The target is an AraC effector-binding domain-containing protein from Archaea.

Target sequence: MITTEEQPSAAIREKVRHADIAAAIGRAYGELGEFMARRGLRMVGPPFVYYHSWTGDETDLECGFPVEEPFEGEGRIRPFTLPSVKVVTGVHVGPYHRLMETYSDMERWMRSQGYEPSGRMWERYLNEPGKVPDEKLMTEIFWEIR

Starting binder sequence: GLKNFTKYRARAKFRPQPDPKRVTVYVDEDKSTVYFEESDGKLTRVEALYDPEENKLYEKGLGQLEIDLNTAEEIPIN

Predicted structure:
């Protein structure tokens, strides 16, 4: 268990149906990349997806690139600060489609320690698909606890 | 069309939600394409990876969908 530090970012927030999440993330990152280049903003850490909530049919997610300092938003690209909160962290090494296994392991571990997971979490993608084999992909998970 | 697809009712998970839900999906012969039926009847296409040891389908990339074919019940296409 650690307490995270605030991290400013350029981000796009969307409520999406679960089967549309992959496409929504791809479009958001494309828009963010173009915006960062046009404004001369530097990505100061890995890209992330922050999950505000999920319900039966939809997920409220926010895709972002961390930046050094706040900026003025443009259209659906808004400043968003990753919060300072208590989390349990883990690193998933492997294909993204196996991430659920790591979430299950983390939840089981948290409950064994008496930590109560919240409905809020985010993922940081530490390296790129296509630049490393899928079995070497690294995804950092931050799961907020109550 | 969906001529080479089988329609199933099955349990699925959507990362980051761990609790399984019952879903309706159409799966092709090769288990590489899935059409997910939304609550309004719209079909959303996803690309899938099949794990024959677990008998599960996983959405490729950052997609969130995992379908447990051990729970699948075939239903007629109407």

Every structure and outcome here is a computed prediction, and none has been tested by experiment.

## Mutant 1: K21G

The binder's K21, on a strand, hydrogen-bonds to the backbone of target G56. Does K21G give better predicted affinity than the starting sequence, the first working design?

Prediction: No, poorer affinity. The mutant cannot be placed reliably on the target. Glycine removes the side chain and may also loosen the strand.

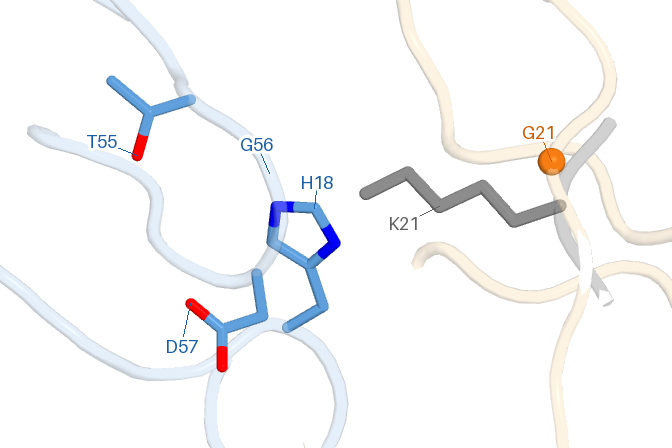
K21G is shown near target H18, T55, G56 and D57, with the old side chain gray, the new one orange and target residues blue. In every panel, a dashed line is a polar contact in that particular model; the text goes by what most predictions agree on, which may be fewer bonds.

## Mutant 2: L62G

The binder's loop residue L62 rests against target I25, Y96 and Y125. Is L62G predicted to be the better binder?

Prediction: No, predicted worse. No dependable binding arrangement emerges. Leucine suits this hydrophobic patch, which glycine would probably leave uncovered.

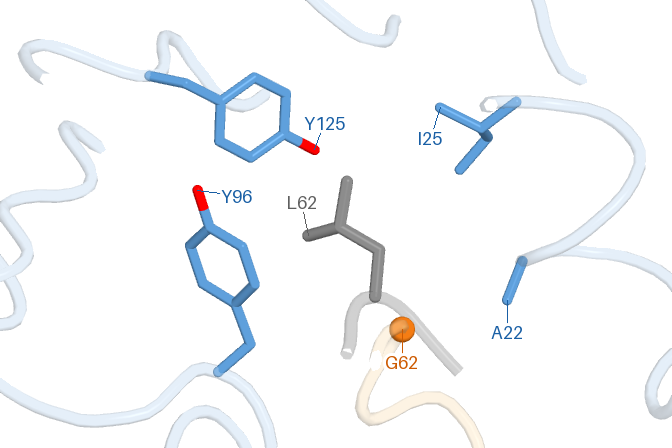
L62G is shown with target A22, I25, Y96 and Y125.

## Mutant 3: E59Y

The binder's E59, on a strand, only grazes target A19, A22 and H97. Where does E59Y stand against the working design in predicted binding?

Prediction: Far behind. The mutant's position on the target is uncertain. A bulky ring may not fit here, though the glutamate's faint contacts do not explain so large a loss.

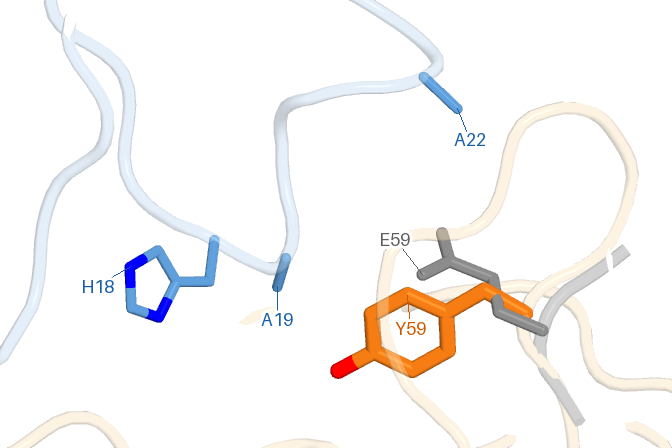
E59Y is shown with target H18, A19 and A22.

## Mutant 4: F36A+D51N

The binder's F36 lies against target A19, and its D51 forms a salt bridge with target R98. Does F36A+D51N improve the predicted affinity?

Prediction: No, poorer affinity. No trustworthy complex is obtained. Alanine gives up a nonpolar ring and asparagine gives up a negative charge, so either or both could be responsible.

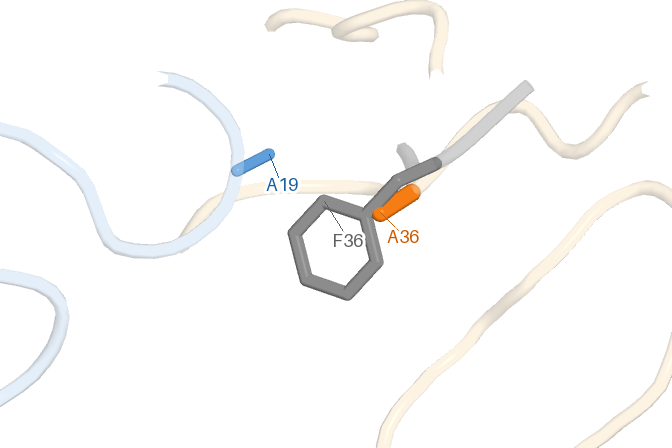
The F36A substitution is shown with target A19.

## Mutant 5: E54D

The binder's loop residue E54 makes a salt bridge to target R98 while sitting near the like-charged target E101. Is E54D predicted to bind better than the working design?

Prediction: No, predicted comparable. Aspartate keeps both the salt bridge and the unfavorable neighbor, suggesting that either length of acid serves. The working design retains E54.

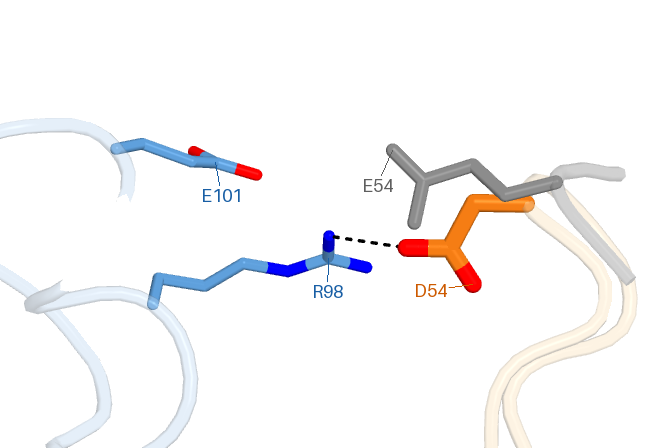
E54D is shown with target R98 and E101.

## Mutant 6: Q64Y

The binder's loop residue Q64 touches target I21 and hydrogen-bonds to target Y51. How does Q64Y compare with the working design in predicted binding?

Prediction: Far ahead. Tyrosine still hydrogen-bonds to target Y51, and now lies against target I21, I25 and Y51. Elsewhere, binder L62 gains target A22 and loses Y125, while binder L49 eases away from target H97.

The likely advantage is a ring that covers more hydrophobic surface while its hydroxyl preserves the polar link. Q64Y joins the working design.

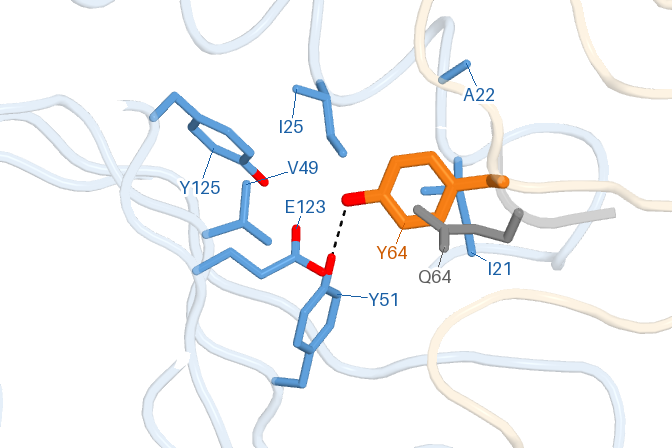
Q64Y is shown with target I21, I25, Y51 and their neighbors.

## Mutant 7: G61F

The binder's G61, in a loop, makes only marginal contact with target Y96. Does G61F bring better predicted affinity?

Prediction: No, about equal affinity. Phenylalanine also just brushes target Y96, although binder E59 settles against target A22. The ring apparently finds little to cover, and G61 stays.

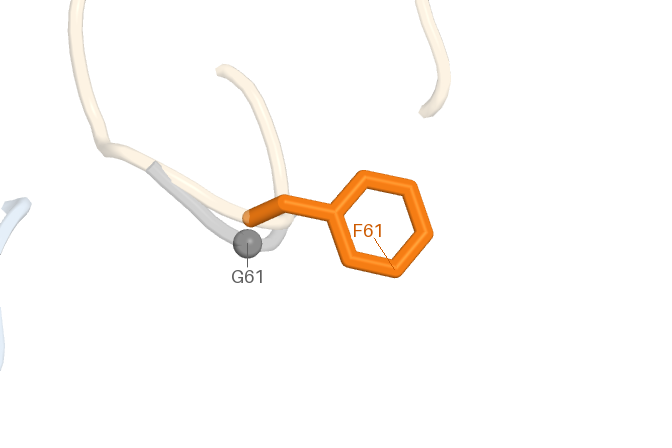
G61F is shown with no target residue near enough to draw.

## Mutant 8: P16I+Y64W

The binder's loop residue P16 nestles among target Y51, W54, Y103 and M121. Its Y64 contacts target I21, I25 and Y51, with a hydrogen bond to the last. Is P16I+Y64W predicted to be the better binder?

Prediction: No, predicted far worse. The mutant has no well-defined placement. Isoleucine lacks proline's backbone constraint, and tryptophan is larger than tyrosine and has no hydroxyl. Either could spoil a close fit, and their effects cannot be separated.

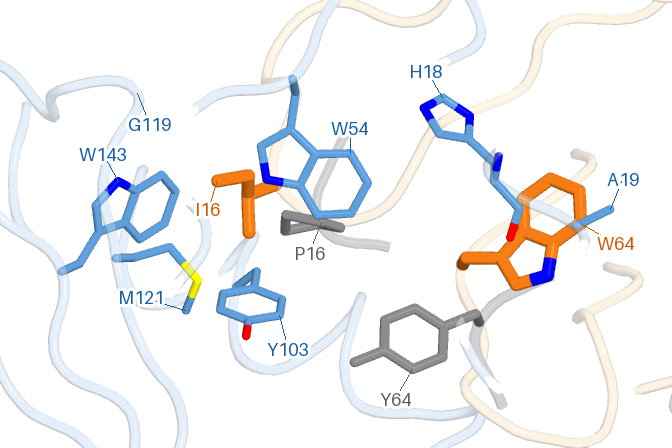
P16I+Y64W is shown with target residues including H18, A19, W54, Y103 and M121.

## Mutant 9: Y64S

The binder's Y64 spans target I21, I25 and Y51 and hydrogen-bonds to that tyrosine. Where does Y64S fall relative to the working design in predicted binding?

Prediction: Far behind. Serine only skims target H18 and I21, and the hydrogen bond is gone, though binder L49 regains target H97. Serine has a hydroxyl too, but seems too short to reach target Y51 or cover the hydrophobic surface.

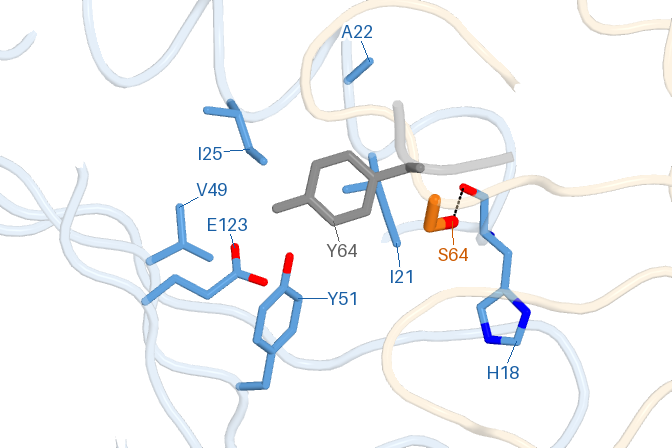
Y64S is shown with target H18, I21, I25, Y51 and nearby residues.

## Mutant 10: K21I+K42E

In the working design, binder K21 touches target H18 and hydrogen-bonds to the backbone of target G56. Binder K42, also on a strand, lightly contacts target R17. Does K21I+K42E give better predicted affinity?

Prediction: Yes, better affinity. Binder E42 forms a salt bridge with target R17, while binder I21 loses the hydrogen bond and only grazes target H18 and G56.

Replacing a like charge with an opposite one plausibly helps, and isoleucine may support the strand in a way glycine cannot. Neither substitution is tried alone, so the credit belongs to the pair, and both are carried forward.

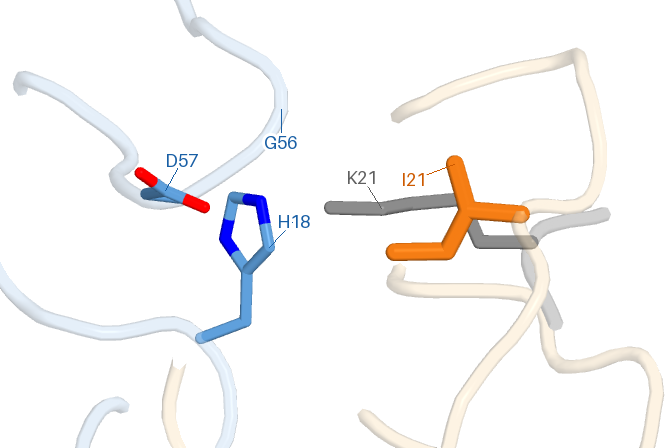
The K21I substitution is shown with target H18, G56 and D57.

## Mutant 11: R22E

The binder's R22, on a strand, has no consistent contact with the target. Is R22E predicted to bind better?

Prediction: No, predicted comparable. Glutamate makes no lasting contact either, which probably explains why reversing the charge matters so little. R22 is kept.

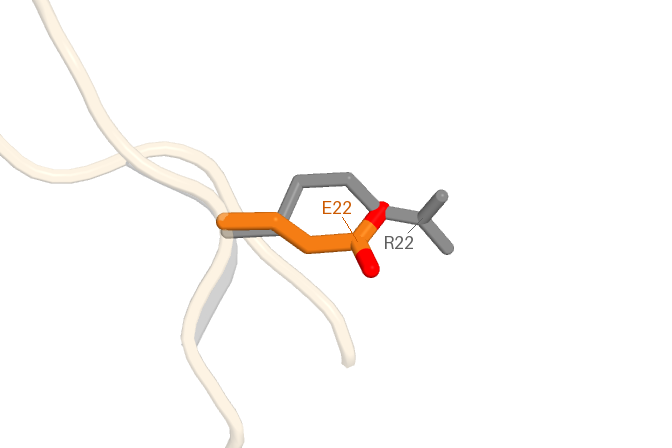
R22E is shown with no target residue within drawing range.

## Mutant 12: P18Y+E54L

The binder's loop residue P18 brushes target W54 and M100. Its E54 pairs with target R98, close to target E101. Where does P18Y+E54L stand against the working design in predicted binding?

Prediction: Far behind. The binder shifts on the target. Its Y18 lies against target Y51, S53 and W54 and hydrogen-bonds to the backbone of Y51 and S53, while its L54 has no stable partner. Binder F14 moves from target H18 to I21, Y51 and W54, and binder R15 loses target L99 and M100.

The new contacts apparently fail to make up for the lost salt bridge and the disturbed loop, but neither substitution can be singled out.

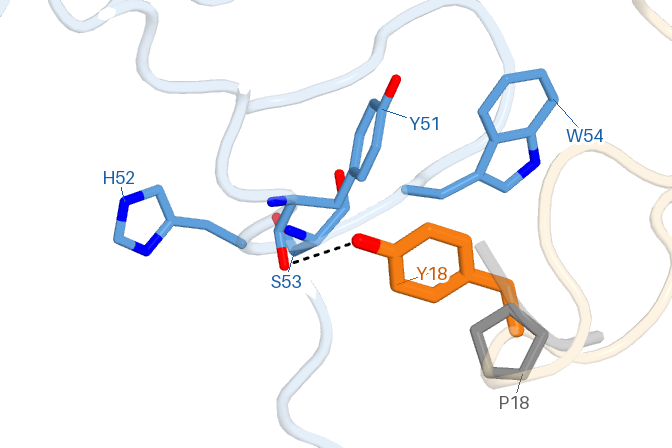
P18Y is shown with target Y51, H52, S53 and W54, with the two binders superimposed.

## Mutant 13: F14S+P18F

The binder's F14, on a strand, leans against target H18, and its P18 lightly touches target W54 and M100. Does F14S+P18F raise the predicted affinity?

Prediction: No, much poorer affinity. No convincing bound arrangement is found. Serine removes nonpolar surface, and phenylalanine replaces a compact, rigid loop residue. Both mutants with an aromatic at binder position 18 fare badly, but each carries another substitution, so the cause remains open.

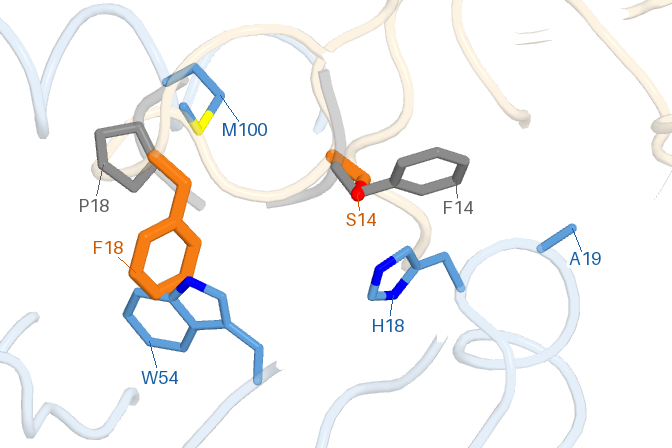
F14S+P18F is overlaid on the working design, beside target H18, A19, W54 and M100.

## Mutant 14: F14V

The binder's F14 again starts out against target H18. Is F14V predicted to be the better binder?

Prediction: Yes, predicted better. Valine keeps the contact with target H18. Binder L65 now meets target H18 and A19, and binder R15 rests against its salt-bridge partner, target E123.

A smaller side chain that is still nonpolar, and well suited to a strand, may let its neighbors settle closer to the target. F14V enters the working design.

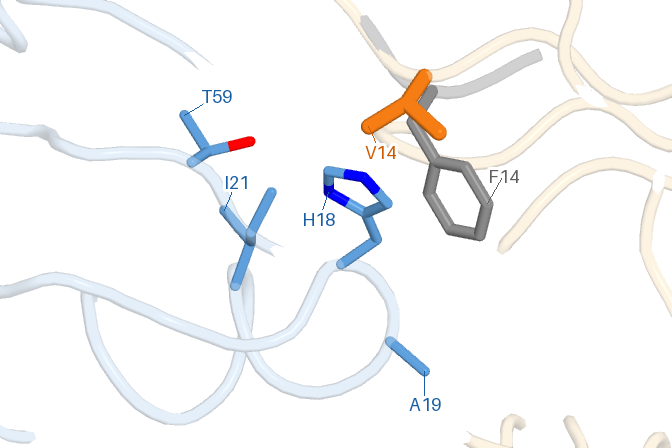
F14V is shown with target H18, A19, I21 and T59.

## Mutant 15: Y64Q

The binder's Y64 still covers target I21, I25 and Y51 and hydrogen-bonds to target Y51. How does Y64Q, which restores the starting residue, compare with the working design in predicted binding?

Prediction: Behind. Glutamine keeps the hydrogen bond and the contact with target I21, but loses the ring's packing against target I25 and Y51. Elsewhere, binder K13 gains target M100, binder R15 fits less closely against target E123, and binder E38 moves away from target D20. With the hydrogen bond common to both, tyrosine's advantage probably comes from its ring.

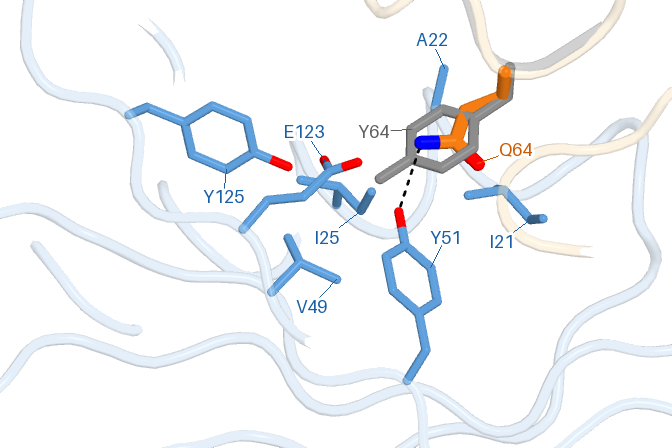
Y64Q is shown with target I21, I25, Y51 and surrounding residues.

## Mutant 16: R15N

The binder's loop residue R15 lies along target L99, M100, Y103 and E123, forming a salt bridge with E123. Does R15N give better predicted affinity?

Prediction: No, much poorer affinity. Where this mutant would sit is unresolved. Arginine offers a long stem for the hydrophobic residues and a positive tip for the glutamate, and short, neutral asparagine can probably replace neither.

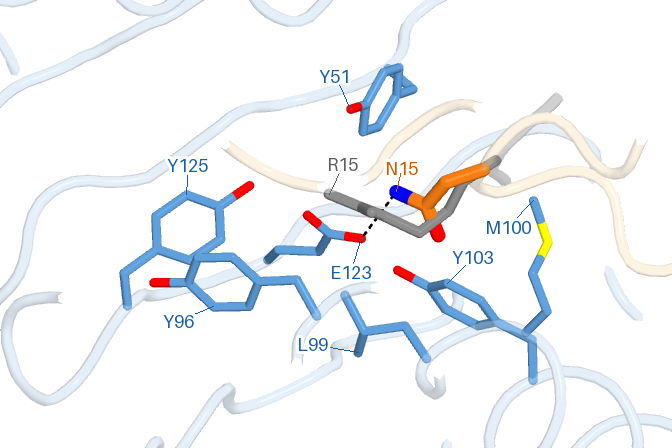
R15N is shown with target L99, M100, Y103, E123 and neighboring tyrosines.

## Mutant 17: L49I

The binder's L49, on a strand, now makes only slight contact with target H97. Is L49I predicted to bind better than the working design?

Prediction: No, predicted comparable. Isoleucine touches target H97 just as lightly, so this conservative swap seems to alter little. L49 stays.

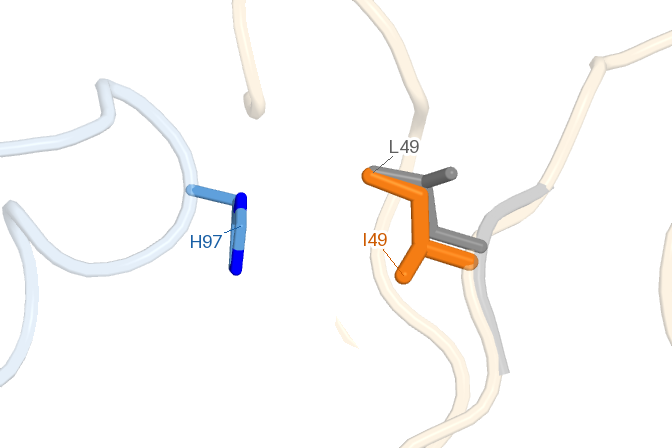
L49I is shown with target H97.

## What the target favors

The best design overall is mutant 14, which carries F14V+K21I+K42E+Q64Y. Its interface is modelled with confidence, and it is predicted to bind far better than the start.

Final binder sequence: GLKNFTKYRARAKVRPQPDPIRVTVYVDEDKSTVYFEESDGELTRVEALYDPEENKLYEKGLGYLEIDLNTAEEIPIN

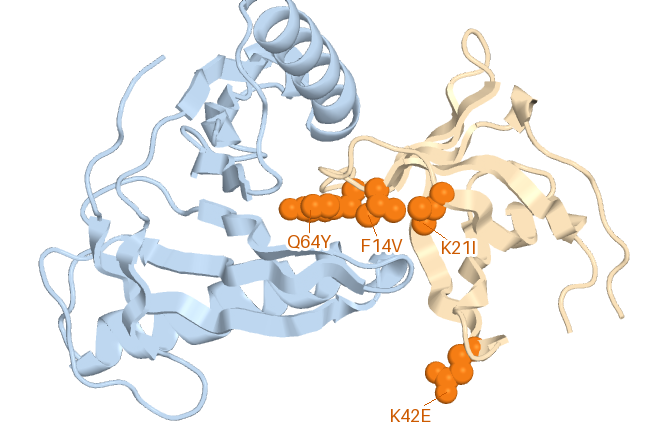
The final complex is shown with the target pale blue, the binder pale orange and the side chains that differ from the start as orange spheres.

The predictions favor covering the target's hydrophobic patches with side chains of the right size. At binder position 64, tyrosine does better than glutamine or serine, lying against target I21, I25 and Y51 while hydrogen-bonding to Y51. Binder L62 covers the adjoining target A22, I25 and Y96. At binder position 14, valine is preferred to phenylalanine beside target H18.

They also favor a long, positive side chain at binder position 15, reaching past target L99, M100 and Y103 to E123. Binder P16 sits in the adjacent, largely aromatic patch, and binder F36 covers target A19, though each is changed only alongside another substitution.

The target's arginines are met by acids: binder D40 and E42 at target R17, and binder D51 and either E54 or D54 at target R98. The support for E42 comes from its pairing with K21I. The swaps tried at binder positions 22, 49 and 61, where contact is faint or absent, make little predicted difference.

The predictions argue against glycine at binder positions 21 and 62, serine at 64, asparagine at 15 and tyrosine at 59. With less certainty, since they appear only in double mutants, they also discourage aromatics at 18, serine at 14, isoleucine at 16, alanine at 36, tryptophan at 64 and removing the acids that face target R98.